# Side-chain replacements in a minibinder against Baculoviral IAP repeat-containing protein 5.2-A

The target is Baculoviral IAP repeat-containing protein 5.2-A from Sciaridae.

Target sequence: MLINNSQCYYLFEEERLDSFKTWVFDDKQACNKFALAAAGFYKCKPGDAKSDDCACFFCGKTLSDWDPVDDPFKEHASHSPQCKFITLGRPQSELKMKELVQLCQLWCENKLNKAMEMENERRQRLFTQMNANIDSKLYK

Starting binder: KELSKEEKLRAKREYLYIIMEILEQFAEVIERMIRSSDEKRRKKLLKAAKKLMDELSEFEDLVDL

In silico complex, binder last:
């Protein structure tokens, strides 16, 4: 099965910048679209002018309720100190090929971790229902 | 013949897109395996995942750029 380009669209800063067409703060403010894209963020709902949800493409951390004086890189580092994009700490254009591949691997790891969490939650709900059904039959 | 800086940058972007395509396919195969309860299907998916990891290993050896 082909994986559609929307899953990897925001790999590069230029594409992440495109997601901020309706950003609430102007370019003079610290929390501007260029700073957000440089810090690894894309706007989760590009067409929704009321939303300020931003997510890191690599680690998946989602932040919202931005203040115009926020520094996106510092906010990212504060909320996701283990993100490899943050720990590398250099502009994406300055990263070596090995470092860029490690970020792609982070994306894959995050995607799989989320899928496992969702399935574990689904299976836990099933086990809980099955145990409740067994208990009701045993104590009837 | 030596590649220009612009040609090297373009080659690195193309290489990363290839890596991402392999990772996207791998993630999709693993996600299907996680959701499947059919052991025969899980075995087929595991085989596909191993093939994709072999492909990725070949490309990772080229990260000396």
């Amino acid at each position: 099965m082909l994986i559609n380009n929307s899953q990897c669209y925001y790999l590069f800063e230029e594409e992440r910048l495109d997601s901020f067409k309706t950003w609430v703060f102007d370019d003079k403010q610290a929390c501007n679209k260029f700073a957000l894209a440089a810090a690894g963020f894309y706007k989760c709902k590009p067409g929704d002018a009321k939303s300020d949800d931003c997510a890191c493409f690599f680690c998946g951390k989602t932040l919202s309720d931005w203040d115009p004086v926020d520094d996106p890189f510092k906010e990212h580092a504060s909320h996701s100190p283990q993100c490899k994009f943050i720990t590398l700490g250099r502009p994406q254009s300055e990263l070596k090929m090995k470092e860029l591949v490690q970020l792609c691997q982070l994306w894959c790891e995050n995607k799989l971790n989320k899928a496992m969490e969702m399935e574990n939650e689904r299976r836990q709900r099933l086990f809980t229902q099955m145990n409740a059904n067994i208990d009701s039959k045993l104590y009837k | 013949k030596e590649l220009s800086k612009e040609e090297k940058l373009r080659a690195k972007r193309e290489y990363l897109y290839i890596i991402m395509e392999i990772l996207e396919q791998f993630a999709e195969v693993i996600e299907r395996m996680i959701r499947s309860s059919d052991e025969k299907r899980r075995k087929k998916l595991l085989k596909a995942a191993k093939k994709l990891m072999d492909e990725l290993s070949e490309f990772e050896d080229l990260v000396d750029l």

All structures and binding effects described here are computed predictions, and none is an experimental measurement.

## 1. Glu24Phe

Binder Glu24, in helix 1, touches target Cys8 and Trp107 and hydrogen-bonds to the Cys8 backbone. How does Glu24Phe affect the favourability of binding?

Prediction: It is essentially unaffected. The ring meets target Gln7, Trp107 and Lys111, perhaps compensating for the lost hydrogen bond. The starting design remains the incumbent, the best so far.

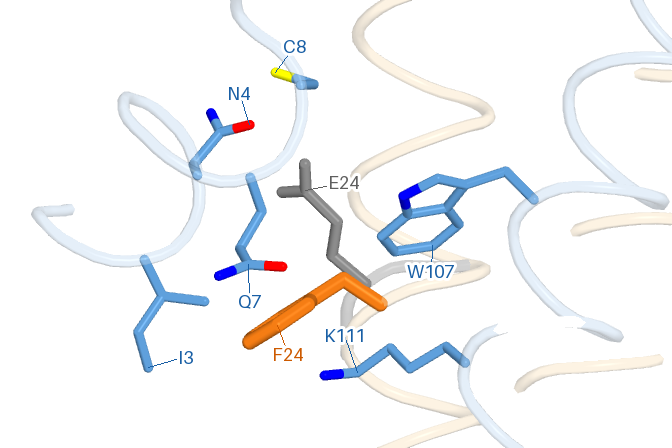
Glu24Phe (old side chain gray, new orange) beside target Gln7, Cys8, Trp107 and Lys111 (blue). Only one of the repeated predictions is pictured each time, with dashes for its possible hydrogen bonds; a bond that most other predictions lack is treated as absent in the text.

## 2. Ala27Leu

Binder Ala27, in helix 1, rests against target Lys111 and Leu112. Should we expect Ala27Leu to improve the binder?

Prediction: No, expect no meaningful change. Leucine additionally reaches target Trp107 and Cys108, but losses elsewhere, including binder Glu31's salt bridge to target Lys111, may cancel the gain. Alanine stays.

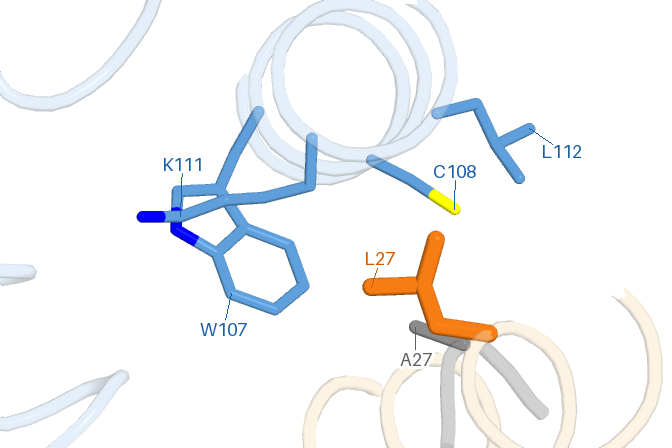
Ala27Leu with target Trp107, Cys108, Lys111 and Leu112.

## 3. Arg32Gln

Binder Arg32, in helix 1, makes no lasting contact with the target. Does Arg32Gln hurt binding?

Prediction: No, binding is essentially unchanged. Glutamine does not engage the target either, and the incumbent stands.

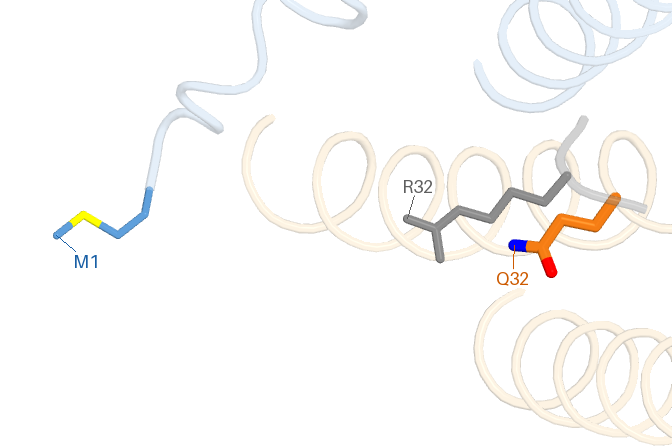
Arg32Gln with target Met1.

## 4. Glu60Tyr

Binder Glu60, in helix 2, hydrogen-bonds to target Gln105. What does Glu60Tyr do to the favourability of binding?

Prediction: It stays about level. Tyrosine preserves a hydrogen bond to target Gln105 and adds contact with Val101, apparently too little to matter. The replacement is dropped.

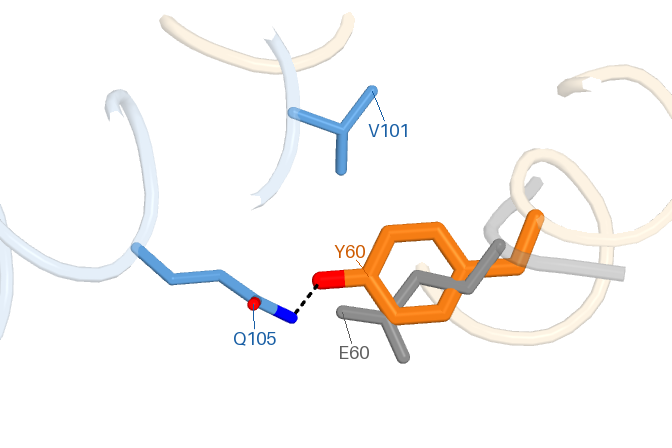
Glu60Tyr with target Val101 and Gln105.

## 5. Arg32Val

The incumbent still carries Arg32, with no stable partner on the target. If we introduce Arg32Val, should the binder improve?

Prediction: Yes, a large improvement is expected, and this mutant becomes the incumbent. Valine also lacks a target partner, so its own contacts cannot explain the gain. Nearby, binder Arg35 and Ser37 take over from Ile34 in backbone hydrogen bonding with target Arg123. Since glutamine also removes the charge, without benefit, a valine-specific adjustment of the helix end is plausible.

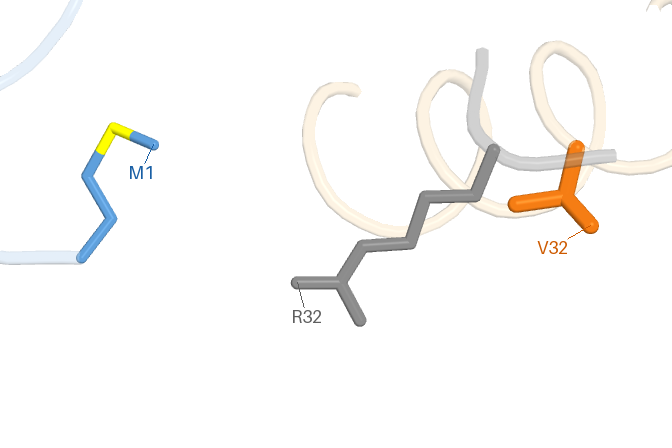
Arg32Val with target Met1.

## 6. Arg13Ile/Ile19Met/Asp38Ala

In helix 1, binder Arg13 touches target Phe12 and forms a salt bridge with Glu15, while binder Ile19 grazes target Cys104. Binder loop residue Asp38 grazes target Arg123. Does Arg13Ile/Ile19Met/Asp38Ala hurt binding?

Prediction: Yes, severely, so the incumbent holds. Binder Ile13 still touches target Phe12 but cannot form the salt bridge, and the other two positions remain peripheral. The lost charge pair is a likely contributor, though no replacement is isolated.

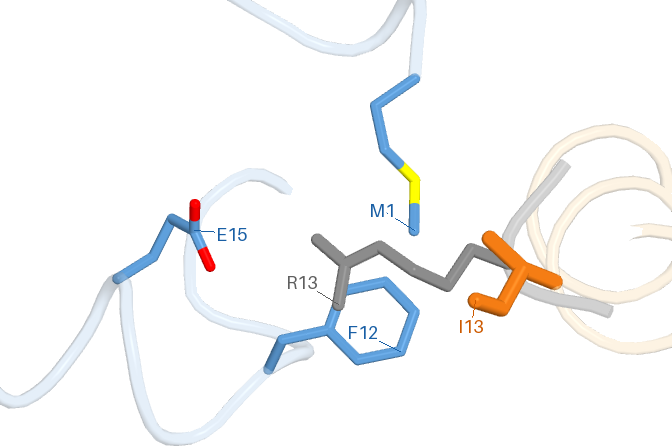
Arg13Ile with target Phe12 and Glu15.

## 7. Glu31Tyr

Binder Glu31, in helix 1, forms a salt bridge with target Lys111 and touches Ala115. How does Glu31Tyr affect the favourability of binding?

Prediction: It goes down, and glutamate stays. Tyrosine keeps the contact with target Ala115 but loses the bridge, while binder Arg35 ends up near the likewise positive target Arg122. Both changes suggest an electrostatic cost.

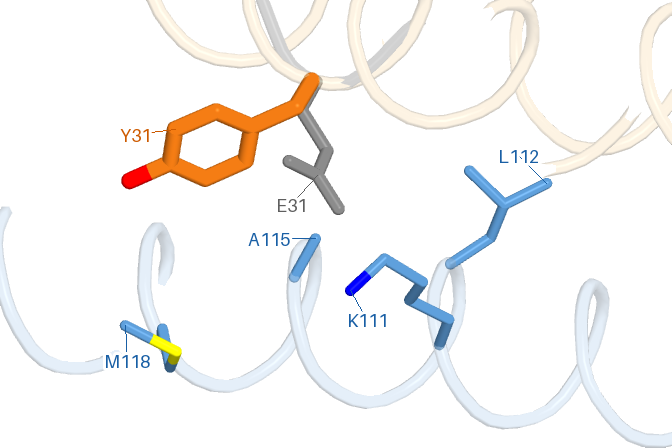
Glu31Tyr with target Lys111 and Ala115.

## 8. Leu16Met

Binder Leu16, in helix 1, sits among target Phe12, Met97 and Leu100. Should Leu16Met improve the binder?

Prediction: No, expect little change. Methionine gives up target Met97 and gains Leu11 and Cys104. This hydrophobic patch seems to accept either side chain, and leucine is retained.

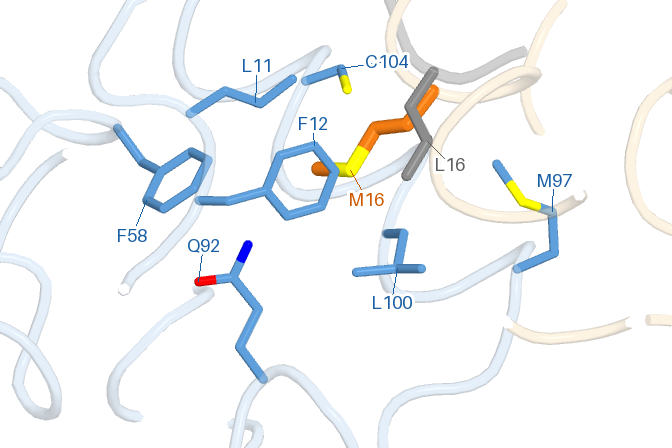
Leu16Met with target Leu11, Phe12, Met97, Leu100 and Cys104.

## 9. Ile34Tyr/Arg42Pro/Lys43Thr

Binder Ile34, in helix 1, touches target Glu119. In helix 2, binder Arg42 contacts target Met116, Glu119 and Arg123 and hydrogen-bonds to Asn120, while binder Lys43 brushes target Met116. Does Ile34Tyr/Arg42Pro/Lys43Thr hurt binding?

Prediction: Yes, greatly, and the mutant is discarded. Tyrosine takes up the arginine's partners, proline only skims target Met116, and threonine has no lasting contact. Binder Glu31 also loses its salt bridge. Proline may disturb helix 2, but the three effects cannot be separated.

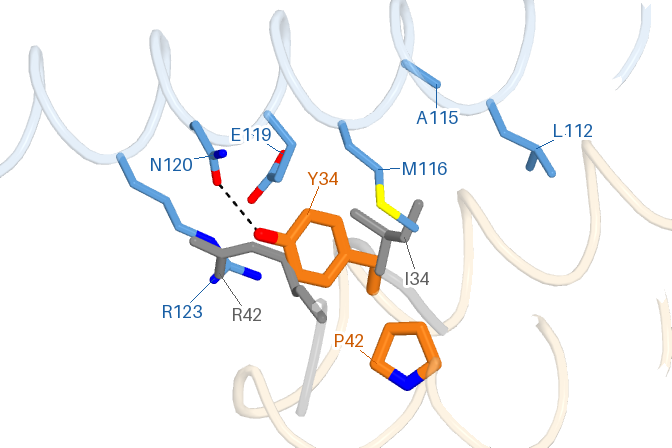
Ile34Tyr/Arg42Pro with target Met116, Glu119, Asn120 and Arg123.

## 10. Tyr17Trp/Glu24Lys/Ala49Lys

Binder Tyr17, in helix 1, lies against target Ile3, Cys8, Leu11 and Phe12. Binder Glu24 now hydrogen-bonds to target Gln7 and touches Trp107, and binder Ala49, in helix 2, grazes target Leu112. How does Tyr17Trp/Glu24Lys/Ala49Lys affect the favourability of binding?

Prediction: It falls steeply, leaving the incumbent in place. The mutant cannot be placed reliably on the target, so there are no contacts to explain the decline.

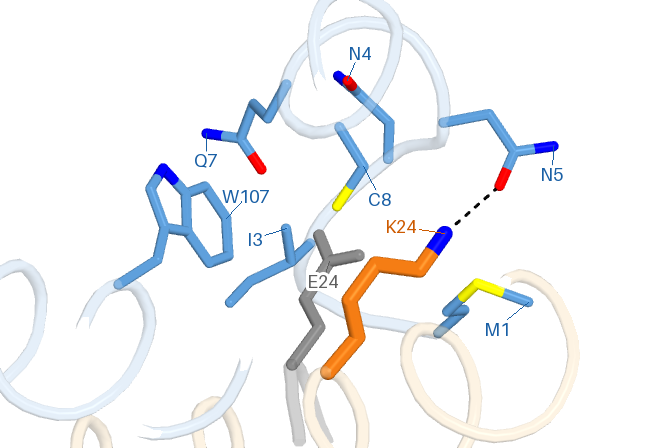
Glu24Lys with target Gln7, Cys8 and Trp107.

## 11. Glu24Phe/Ala27Ser/Glu60Ala

Binder Glu24 contacts target Gln7 and Trp107, binder Ala27 meets target Lys111 and Leu112, and binder Glu60 now only brushes target Lys98. Should we expect Glu24Phe/Ala27Ser/Glu60Ala to improve the binder?

Prediction: Yes, improvement is expected, and all three replacements enter the incumbent. Phenylalanine lies against target Gln7, Trp107 and Lys111, and that lysine gains a hydrogen bond with binder Ser27 and a salt bridge with binder Glu28. The new alanine meets target Met97 and Val101. Surrounding the lysine with nonpolar and polar partners may help, but no single replacement can be credited, and Glu24Phe alone is neutral in the starting design.

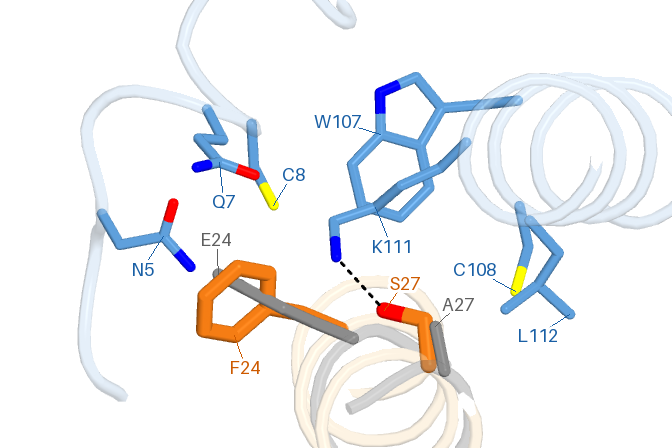
Glu24Phe/Ala27Ser with target Gln7, Trp107, Lys111 and Leu112.

## 12. Ala49Lys

Binder Ala49 makes only glancing contact with target Leu112. Does Ala49Lys alone hurt binding?

Prediction: No, it helps, and it joins the incumbent. Lysine reaches target Cys108, probably thanks to its long aliphatic stem, and binder Leu23 gains target Gln105. The decline of mutant 10 may therefore reflect its other replacements or its different background.

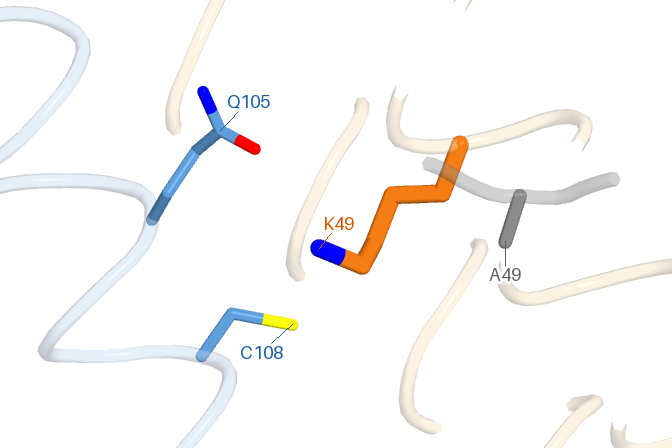
Ala49Lys with target Gln105 and Cys108, the old binder superimposed on the new pose.

## 13. Met20Ala/Ile34Ala/Ser57Ala

Binder Met20, in helix 1, nestles among target Cys8, Leu11, Phe57, Cys104 and Trp107. Binder Ile34 touches target Ala115, Met116 and Glu119, with a backbone hydrogen bond to Arg123. Binder Ser57, in helix 2, skims target Lys98 and Val101. How does Met20Ala/Ile34Ala/Ser57Ala affect the favourability of binding?

Prediction: It drops sharply, and the incumbent stays. Binder Ala20 reaches only target Cys8 and binder Ala34 disengages, although binder Ala57 settles against target Lys98 and Val101. Binder Ser27 and Glu28 also release target Lys111. Lost hydrophobic packing is the likely cause, with each position's share unknown.

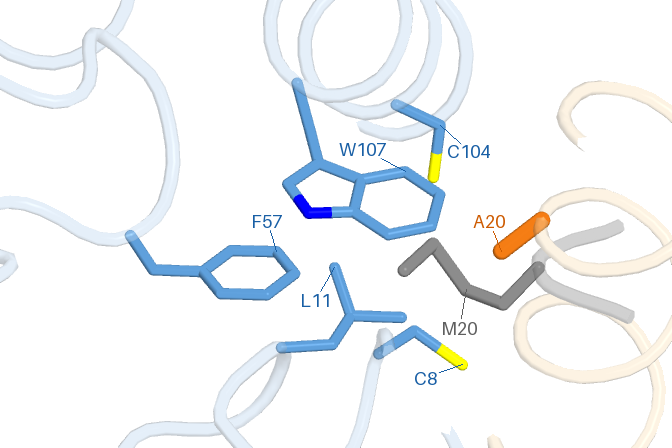
Met20Ala with target Cys8, Leu11, Phe57, Cys104 and Trp107.

## 14. Leu23Val

Binder Leu23, in helix 1, rests on target Cys104, Gln105 and Cys108. Should Leu23Val improve the binder?

Prediction: No, expect a large decline, so leucine stays. Valine trades target Gln105 for Trp107, and binder Tyr17 and Met53 lose target Leu11 and Val101, respectively. Being shorter, β-branched and less suited to helices, valine may alter how the binder sits.

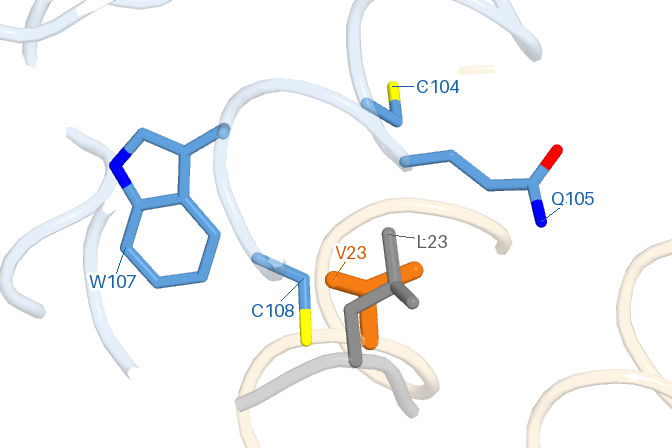
Leu23Val with target Cys104, Gln105, Trp107 and Cys108.

## 15. Ile18Asn

Binder Ile18, in helix 1, scarcely reaches target Met1. Does Ile18Asn hurt binding?

Prediction: No, binding is about the same. Asparagine has no lasting target contact, consistent with a peripheral position. The incumbent is unchanged.

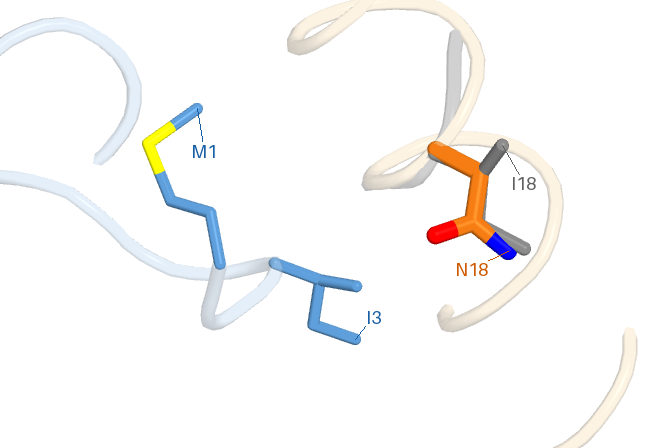
Ile18Asn with target Met1 and Ile3.

## 16. Glu21Lys

Binder Glu21, in helix 1, touches target Leu2. How does Glu21Lys affect the favourability of binding?

Prediction: It hardly moves, and glutamate is kept. Lysine touches target Met1 instead. Neither side chain forms a salt bridge with the target, which may explain why charge reversal is tolerated.

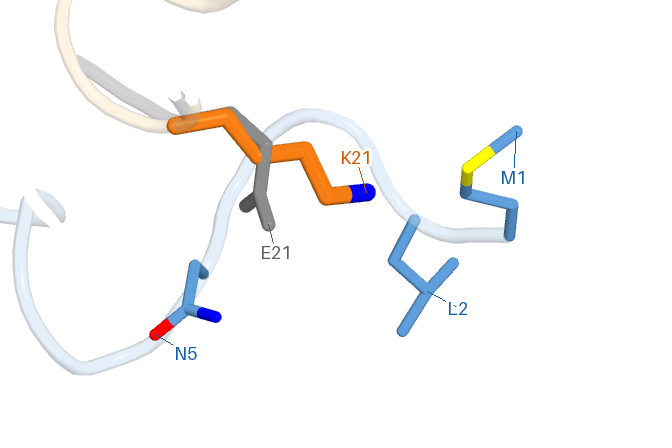
Glu21Lys with target Met1, Leu2 and Asn5.

## 17. Arg42Met

Binder Arg42 now only brushes target Met116. If we introduce Arg42Met, should the binder improve?

Prediction: No, expect no meaningful change. Methionine makes the same faint contact, so the charge seems dispensable in this incumbent. Arginine nevertheless remains.

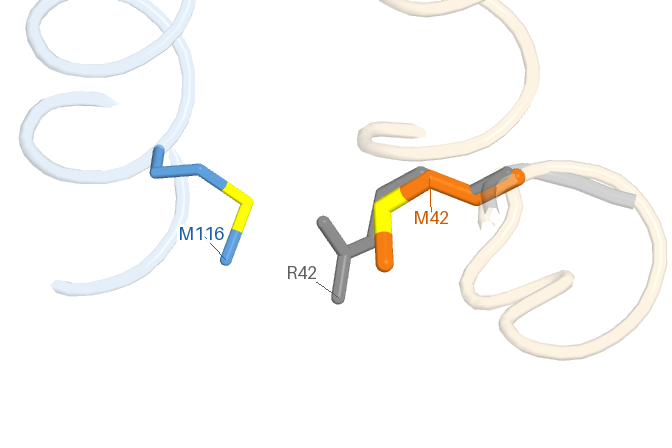
Arg42Met with target Met116.

## 18. Lys12Tyr

Binder Lys12, in helix 1, leans on target Met97. Does Lys12Tyr hurt binding?

Prediction: Yes, badly, and lysine stays. Tyrosine still meets target Met97, while binder Met20 and Met53 lose target Leu11 and Val101, respectively. The local contact does not explain so large a decline, though the bulky ring might shift the binder.

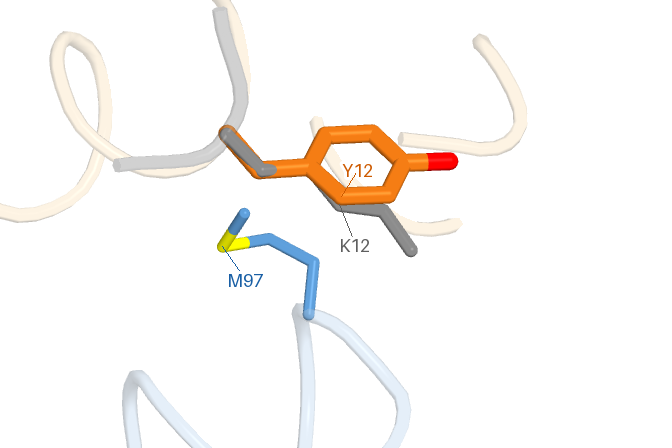
Lys12Tyr with target Met97.

## 19. Tyr15Trp/Glu28Asp/Ile34Glu

Along helix 1, binder Tyr15 touches target Met97, binder Glu28 pairs with target Lys111, and binder Ile34 contacts target Ala115, Met116, Glu119 and Arg123. How does Tyr15Trp/Glu28Asp/Ile34Glu affect the favourability of binding?

Prediction: It goes far down, and the mutant is set aside. Tryptophan and aspartate preserve their predecessors' contacts, but binder Glu34 merely grazes target Arg123. Lost packing and repulsion from target Glu119 may outweigh a new salt bridge between binder Lys49 and target Glu109, although Ile34Glu is not tested alone.

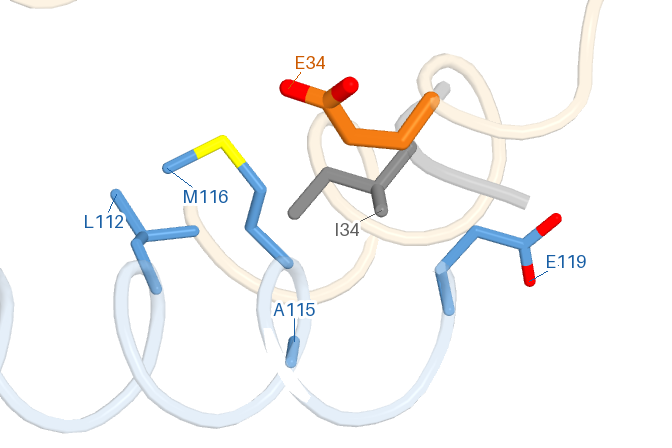
Ile34Glu with target Ala115, Met116 and Glu119.

## What the target wants from a binder

The best design carries Glu24Phe/Ala27Ser/Arg32Val/Ala49Lys/Glu60Ala. It is predicted to bind far better than the starting design, with a confidently modelled interface.

Final binder: KELSKEEKLRAKREYLYIIMEILFQFSEVIEVMIRSSDEKRRKKLLKAKKKLMDELSEFADLVDL

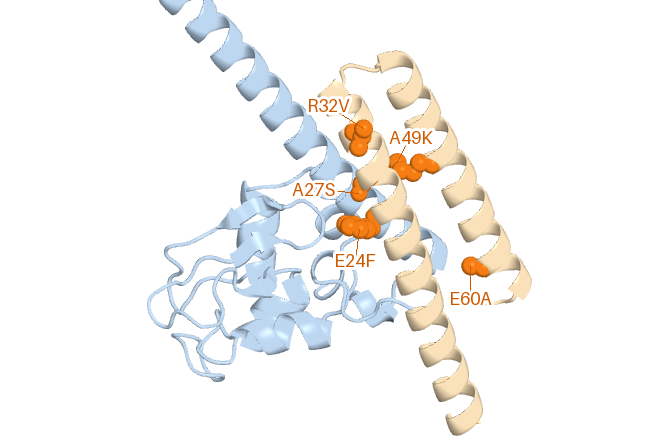
The final complex, with the target pale blue, the binder pale orange and side chains that differ from the start as orange spheres.

The predictions favour a hydrophobic stripe along binder helix 1. This means leucine or methionine at 16 against target Phe12 and Leu100, methionine at 20 reaching target Phe57 and Trp107, leucine at 23 over target Cys104 and Cys108, and isoleucines at 30 and 34 along target Leu112 to Glu119.

They also favour complementary polar partners: binder Arg13 for target Glu14 and Glu15, and binder Ser27, Glu28 and Glu31 around target Lys111, with binder Phe24 alongside. Binder helix 2 adds a long side chain at 49, supported by Met53 and Ala60. Valine at binder position 32 is strongly favoured, apparently through an indirect effect.

On the binder, the predictions argue against valine at 23 and tyrosine at 12 or 31. Combined mutants suggest, less certainly, avoiding a small residue at 20, a small or acidic one at 34, loss of the charge at 13 and proline at 42.